# Fitting a nanobody to a HEAT repeat protein

A lone tryptophan sits among acidic and hydrophobic side chains on the helical surface of our target, a HEAT repeat domain-containing protein from Chryseobacterium.

Target sequence: MEYKNYNYKNKSEVIKMLENNQNVIEVIIGAINGIDDQKWLEEICIEYILDEDFGIARTAIYGIGDIARIYNNLMNKKIIQDRFNQVKNEKLKFVIQEVNEDLDIFLK

Starting nanobody (VHH): QLQLVESGGGLVQAGGSMRLSCAASGTFSKRIMGWHRQAPGKQRELVAKIFIDYAEYDDSVKGRFTISRDNTKNTVYLQMNSLKVEDTAVYYCAAAKTSGNEWGYWGQGTQVTVSS

This is the structural model for those sequences.
């Protein structure tokens, strides 16, 4: 425990932490806040949309909304919607609905 | 149970190129995927691995081999260029268990033979 930097700027550092399955929620949030690479950030979130851990999956889904807000675009729209359609957890479906409403605002 | 199927191996002349494919029976999201090889009389060795878009290579293949993946097809590739006779081996696709670098799933292998 200790390093509370949720503003990562190094892709290799993020990948290393994710490989070790450590602090995944904080790492996803920190990457979105610190790395300016829309495609790469979307790919990270896509990996976790279907995670068995509710908190991780929710974070990835909200992360898609955050990326869309930041960039006013999504590069992987079809893949993202395909993954959203595979989510079975009812509470996560409400999260997806909220994010899709936001996407309607942020995307043309 | 994740199943891995390699394809693309065969005979190639030294200096040539070949692309191996590894199709997974299900998603490999959040998994480390890798290519290993085993030459006659040698231990199986890691050639390349990939997690998301981050790749690492054995020194003997750096600059010649490229690992990549296609999320939509659940497929991992190994592009092999400037092939040498020393690259002759059975090539295996592998997937890590749920986390870490422990290889839990293996394909049956595809033979790559590089002739001089």
């Amino acid at each position: 425990m200790e390093y509370k930097n949720y503003n990562y700027k190094n892709k290799s550092e993020v990948i290393k932490m994710l490989e070790n399955n450590q602090n995944v929620i904080e790492v996803i949030i920190g990457a979105i806040n610190g790395i300016d690479d829309q495609k790469w950030l979307e790919e990270i979130c896509i990996e976790y949309i279907l995670d068995e851990d509710f908190g991780i999956a929710r974070t990835a889904i909200y992360g898609i909304g955050d990326i869309a807000r930041i960039y006013n675009n999504l590069m992987n729209k079809k893949i993202i919607q395909d993954r959203f359609n595979q989510v079975k957890n009812e509470k996560l479906k409400f999260v997806i609905q909220e994010v899709n409403e936001d996407l309607d605002i942020f995307l043309k | 149970q994740l199943q891995l199927v390699e394809s693309g191996g065969g005979l190639v002349q030294a200096g040539g190129s070949m692309r191996l494919s590894c199709a997974a029976s299900g998603t490999f999201s959040k998994r480390i995927m890798g290519w290993h090889r085993q030459a006659p009389g040698k231990q199986r060795e890691l050639v390349a691995k990939i997690f998301i878009d981050y790749a690492e290579y054995d020194d003997s293949v750096k600059g010649r081999f490229t690992i990549s993946r296609d999320n939509t097809k659940n497929t991992v590739y190994l592009q092999m260029n400037s092939l040498k006779v020393e690259d002759t081996a059975v090539y295996y696709c592998a997937a890590a268990k749920t986390s870490g670098n422990e290889w839990g799933y293996w394909g049956q292998g595809t033979q790559v033979t590089v002739s001089s």

Numbering is sequential along each chain, without an antibody scheme. All structures are computed, and each change's effect is inferred from them rather than measured.

Initially, the binder's CDR2 covers target Ile15, Leu18 and Ile44 and reaches that tryptophan, Trp40. CDR1 meets target Glu19, Glu47, Tyr48 and Asp51, while framework Arg69 forms a salt bridge with Glu47. Each design alters the best binder so far, called the reference, and is compared with it.

## 1. F51G+S99I

Binder Phe51, in CDR2, rests against target Ile15, Leu18 and Glu19; Ser99, in CDR3, grazes Asn21. What would you expect F51G+S99I to do to binding, if anything?

Prediction: Probably weaken it. No reliable pose emerges. Glycine may leave a hydrophobic patch uncovered, though S99I could also contribute.

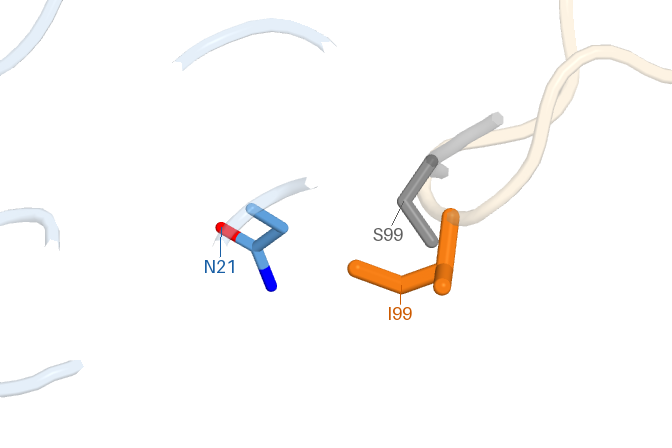
S99I overlaid on the earlier pose near target Asn21, with the old side chain gray, the new one orange and the target blue. Each close-up shows one of several predicted models, with close polar atoms joined by dashes; only those that persist from model to model count as bonds in the text.

## 2. K30H+I52S

In CDR1, Lys30 lies against target Glu47 and Tyr48 and pairs with Asp51. In CDR2, Ile52 contacts target Ile15, Ile44 and Glu47. Is K30H+I52S bad news for binding?

Prediction: Yes, modelled binding suffers. The new contacts are uncertain, but serine seems a poor substitute for isoleucine against nonpolar side chains.

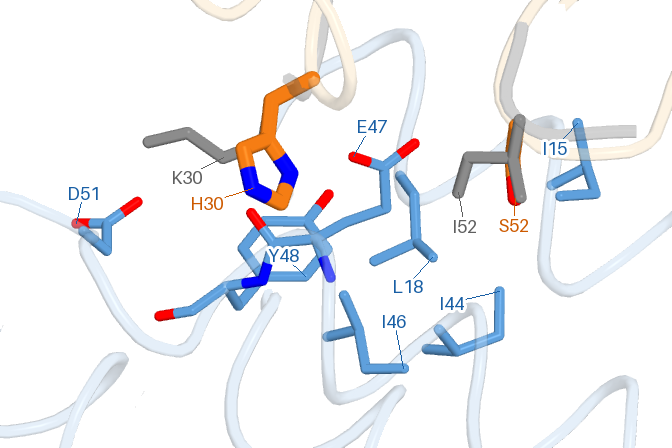
K30H+I52S overlaid on the earlier pose, with target Ile15, Ile44, Glu47 and Asp51.

## 3. S29R+K30Y

Binder Ser29, in CDR1, only brushes target Glu47 and Arg83, while its neighbour Lys30 bridges to Asp51. How would S29R+K30Y change the interaction?

Prediction: It would be expected to weaken it. Arginine might be repelled by target Arg83, and tyrosine cannot keep the salt bridge, but no dependable structure confirms either explanation.

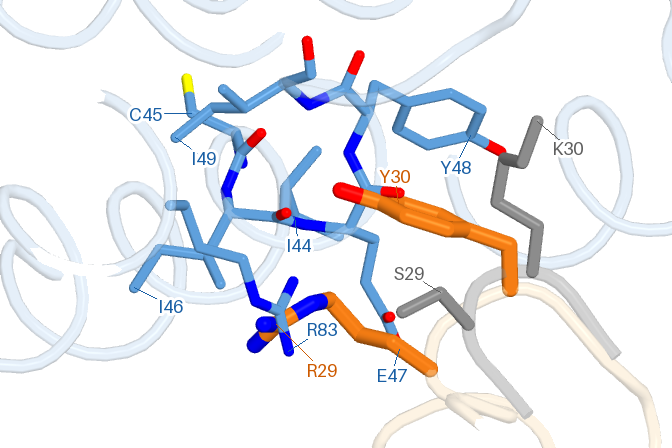
S29R+K30Y overlaid on the earlier pose, with target Glu47, Tyr48 and Arg83.

## 4. S29R+S99N

Both binder serines are peripheral, Ser29 skimming target Glu47 and Arg83, and Ser99 skimming Asn21. Would the nanobody bind better or worse after S29R+S99N?

Prediction: Worse, apparently. Its placement is unresolved, and such faint original contacts do not explain the loss.

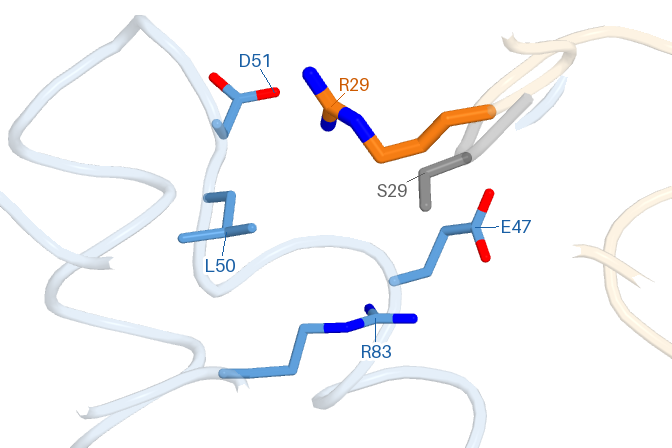
S29R beside target Glu47, Leu50, Asp51 and Arg83.

## 5. S99I+G100R

In CDR3, Ser99 and Gly100 just reach target Asn21 and Glu19, respectively. What do you suppose S99I+G100R does to binding strength?

Prediction: Probably lowers it. Arginine near a glutamate sounds attractive, yet no convincing complex appears. Perhaps this loop has little room for bulk.

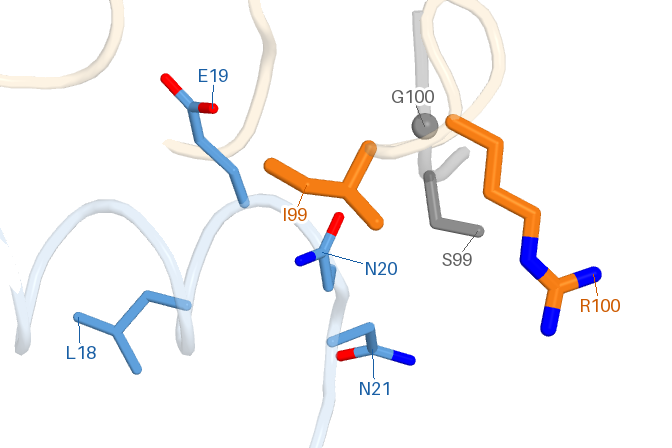
S99I+G100R overlaid on the earlier pose, with target Glu19, Asn20 and Asn21.

## 6. K30I+F51N

Binder Lys30 pairs with target Asp51, and binder Phe51 covers Ile15, Leu18 and Glu19. Frankly, does K30I+F51N spell trouble?

Prediction: Yes, computed binding falls, and the pose is unreliable. A polar amide probably covers the hydrophobic patch poorly, though its effect cannot be separated from the lysine's removal.

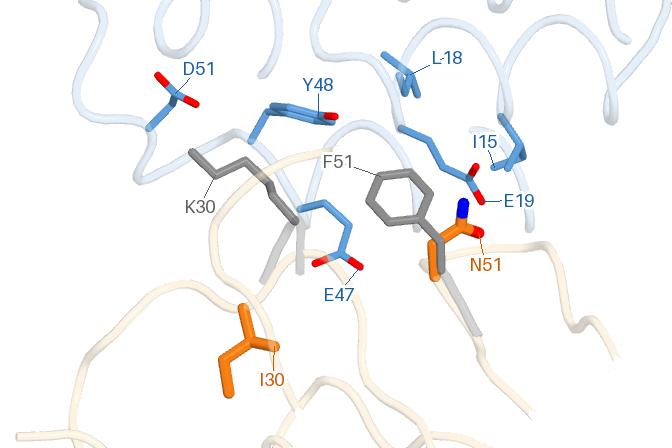
K30I+F51N overlaid on the earlier pose, with target Ile15, Leu18, Tyr48 and Asp51.

## 7. S29N+G100L

Binder Ser29 makes glancing contact with target Glu47 and Arg83, as binder Gly100 does with Glu19. How would S29N+G100L affect the interaction?

Prediction: It should weaken it. There are no trustworthy new contacts to explain why. Both side chains grow, and losing glycine may restrict CDR3's shape.

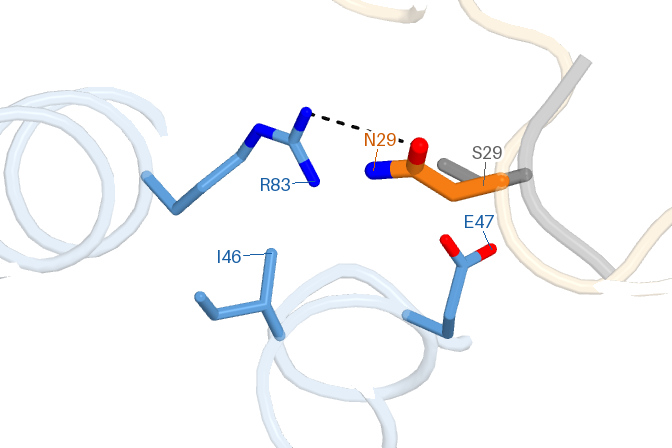
S29N beside target Ile46, Glu47 and Arg83.

## 8. F51S+Y54F

The CDR2 rings of Phe51 and Tyr54 both lean on target Ile15, with Phe51 also reaching Leu18 and Glu19. Is binding better or worse after F51S+Y54F?

Prediction: Worse, it seems, with no settled pose. Losing the ring at position 51 is again a plausible cause. The starting nanobody remains the reference.

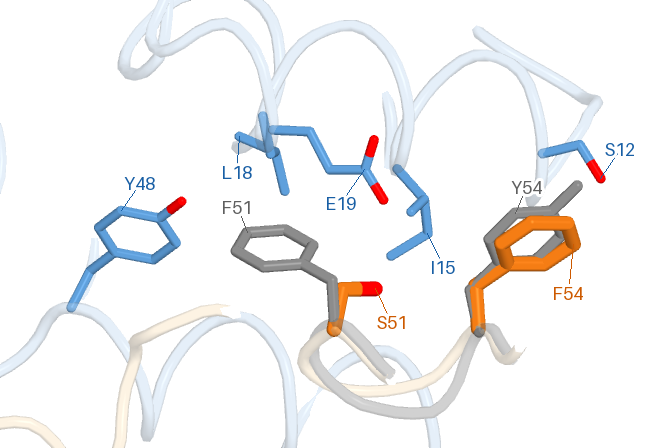
F51S+Y54F overlaid on the earlier pose, with target Ile15, Leu18 and Glu19.

## 9. F28L+D53S

Phe28, in CDR1, has no consistent target contact. Asp53, in CDR2, hydrogen-bonds to target Trp40 but sits close to Glu43. What would you expect from F28L+D53S?

Prediction: Probably stronger binding, and both changes enter the reference. Ser53 now hydrogen-bonds to target Glu43, while Leu28 still has no regular partner. Trading repulsion between carboxylates for a hydrogen bond is the likely benefit, although neither change is tested alone.

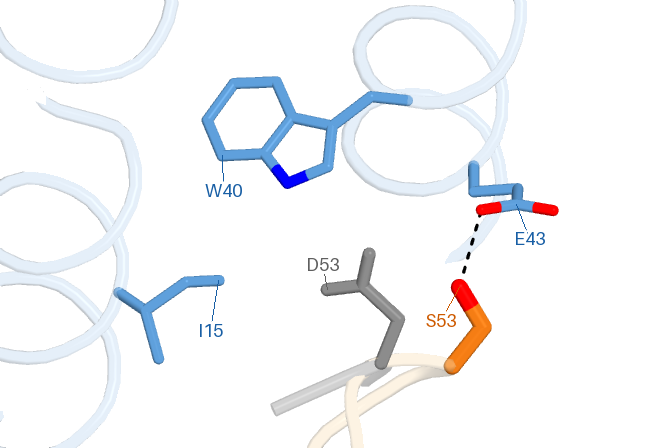
D53S beside target Ile15, Trp40 and Glu43.

## 10. K49L+Y54F

In CDR2, Lys49 lightly touches target Glu19, and Tyr54 rests on Ile15. Is K49L+Y54F bad news?

Prediction: Yes, modelled binding suffers greatly, and no credible pose remains. The lysine's charge may matter more than its slight contact suggests, since target Glu19 also lies near the binder's acidic Glu56. Y54F may share the blame.

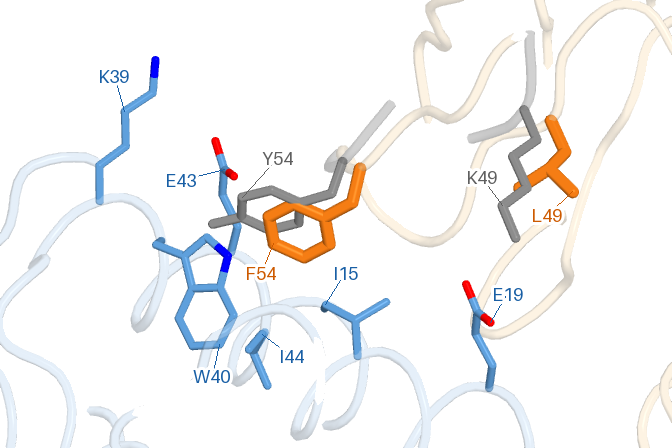
K49L+Y54F with target Ile15, Glu19, Trp40 and Glu43.

## 11. F51L+Y54N

Binder Phe51 spans target Ile15, Leu18 and Glu19, sharing Ile15 with binder Tyr54. How would F51L+Y54N alter the interaction?

Prediction: It should weaken it sharply. The geometry is uncertain, but removing both rings plausibly strips much of the cover from Ile15, even though leucine is hydrophobic.

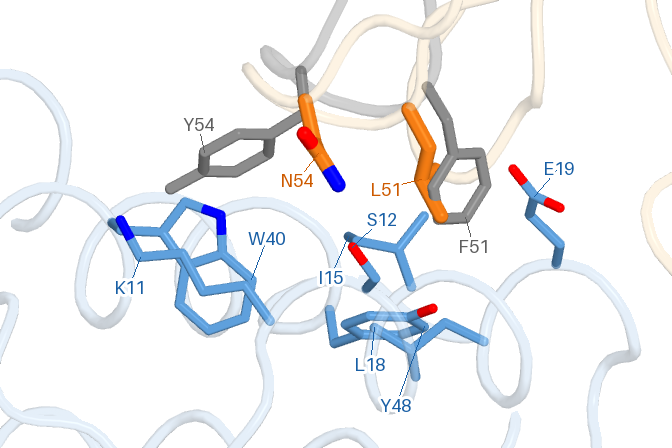
F51L+Y54N with target Ile15, Leu18, Glu19 and Trp40.

## 12. I52L+Y54V

Binder Ile52 now nestles against target Glu43, Ile44 and Glu47, while Tyr54 meets Ile15. Would the nanobody hold on better or worse after I52L+Y54V?

Prediction: Worse, apparently, without a clear binding arrangement. Both replacements are nonpolar, which suggests that shape matters here as well as hydrophobicity.

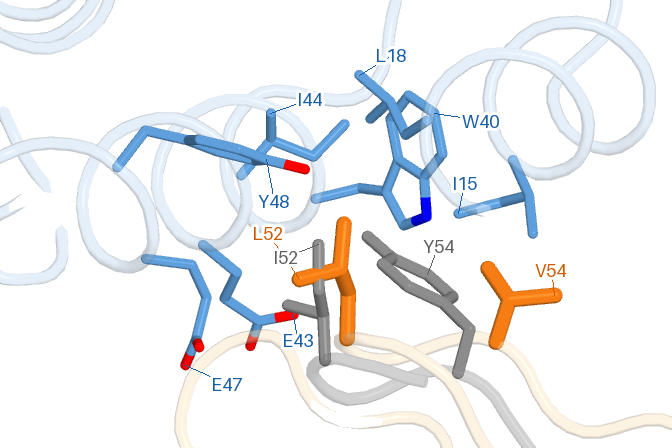
I52L+Y54V with target Ile15, Glu43, Ile44 and Glu47.

## 13. I32E+Y54F

Ile32, in CDR1, presses against target Glu19, and binder Tyr54 against Ile15. What, if anything, would I32E+Y54F do to binding?

Prediction: Probably weaken it. The binder cannot be placed with confidence. A new carboxylate beside Glu19 would presumably be repelled, though Y54F is again a possible contributor.

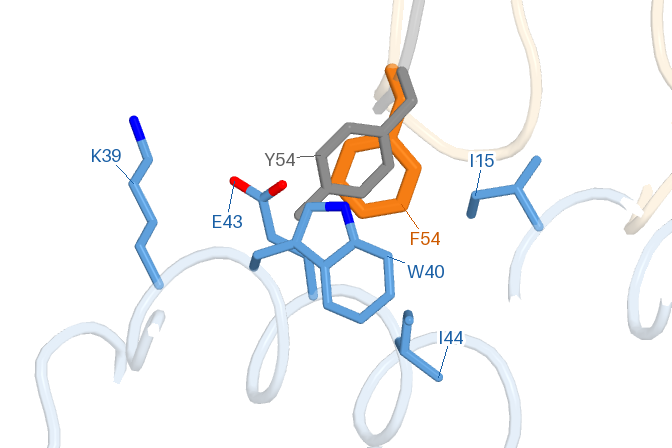
Y54F beside target Ile15, Trp40, Glu43 and Ile44.

## 14. Y54S+S99G

Binder Tyr54 still lies on target Ile15, while binder Ser99 has no lasting contact in this reference. Honestly, is Y54S+S99G bad for binding?

Prediction: No, good news: predicted binding rises, and both changes carry forward. Ser54 keeps the Ile15 contact and hydrogen-bonds to target Trp40. Gly99 grazes target Glu19, Asn20 and Asn21, and binder Lys30 gains a salt bridge with Glu52. A small hydroxyl-bearing side chain may suit the tryptophan's edge, or glycine may let CDR3 settle closer, or both.

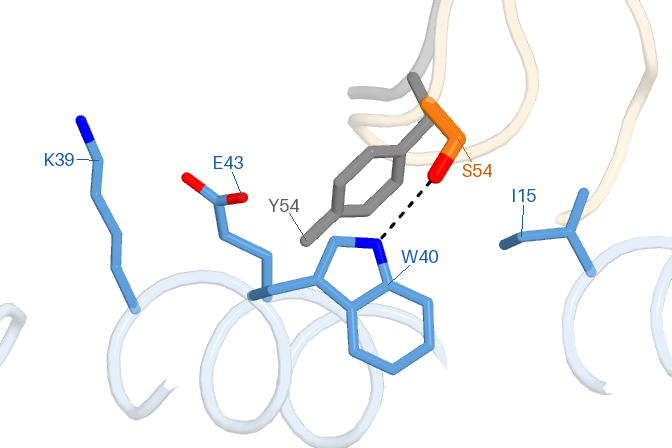
Y54S beside target Ile15, Lys39, Trp40 and Glu43.

## 15. L28K+K30Y

Binder Leu28 now brushes target Glu47. Binder Lys30 makes a backbone hydrogen bond to Glu47, rests on Tyr48 and forms salt bridges with Asp51 and Glu52. How would L28K+K30Y change the interaction?

Prediction: It would be expected to strengthen it, and this design becomes the reference. The pose shifts: Lys28 skims target Leu50 and Gln86, Tyr30 has no stable contact, and Ser54 loses its bond to Trp40. Binder Arg31 now lies against target Glu47, pairing with its charge and hydrogen-bonding to its backbone.

That rearrangement may outweigh the lost lysine contacts. K30Y also appears in the poorer design 3, so its effect may depend on the surrounding sequence.

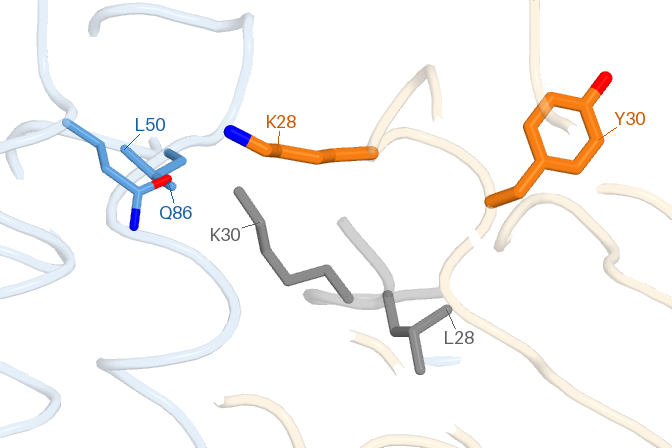
L28K+K30Y near target Leu50 and Gln86, with the old binder overlaid on the new pose.

## 16. Y30G+R31E

Binder Tyr30 has no steady partner. Arg31, also in CDR1, contacts target Glu47 and Tyr48, bonds to Glu47's backbone and forms salt bridges with Glu47 and Asp51. Would binding be better or worse after Y30G+R31E?

Prediction: Neither, it should be similar, so the reference stays. Gly30 and Glu31 make backbone hydrogen bonds to target Glu47. Binder Ser29 touches and hydrogen-bonds to Asp51, and binder Phe51 reaches Glu47. These contacts may compensate for the lost salt bridges.

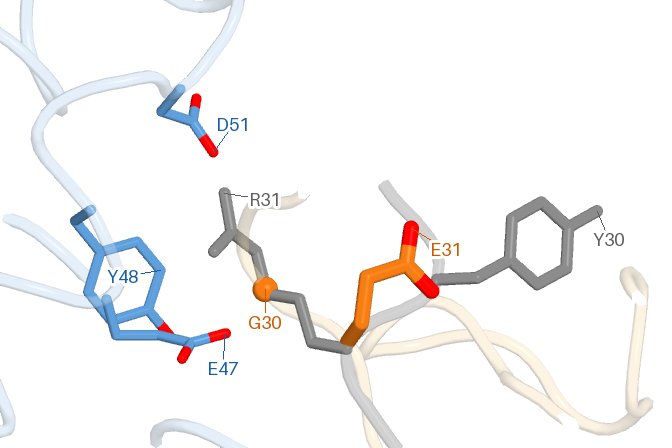
Y30G+R31E with target Glu47, Tyr48 and Asp51.

## What this target wants

Design 15 is the best overall, carrying F28K+K30Y+D53S+Y54S+S99G. Its interface is confidently modelled, and its predicted binding is far better than the starting nanobody's.

Final sequence: QLQLVESGGGLVQAGGSMRLSCAASGTKSYRIMGWHRQAPGKQRELVAKIFISSAEYDDSVKGRFTISRDNTKNTVYLQMNSLKVEDTAVYYCAAAKTGGNEWGYWGQGTQVTVSS

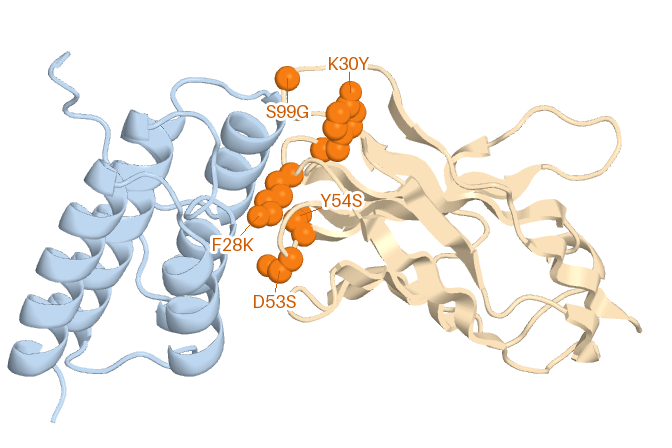
The whole final complex, with the target pale blue, the binder pale orange and side chains that differ from the start as orange spheres.

The predictions favor a hydrophobic centre in CDR2, with Phe51 over target Ile15 and Leu18 and Ile52 against Ile44. Beside it they favor small hydroxyl-bearing residues: Ser53 bonding to target Glu43, and Ser54 resting on Ile15.

Around target Glu19, the preferred binder offers packing from Ile32 and Thr98, a salt bridge from Lys49 and a hydrogen bond between backbones from Gly99. Target Glu47 pairs with binder Arg31 and Arg69, although CDR1 seems adaptable, and other contacts can apparently replace Arg31's salt bridges.

Because the changes come in pairs, the cautions are inferences. The predictions argue against removing the binder's Phe51 ring or Lys49 charge, reshaping Ile52, placing acids at positions 32 or 53, and adding bulk at 29, 99 or 100.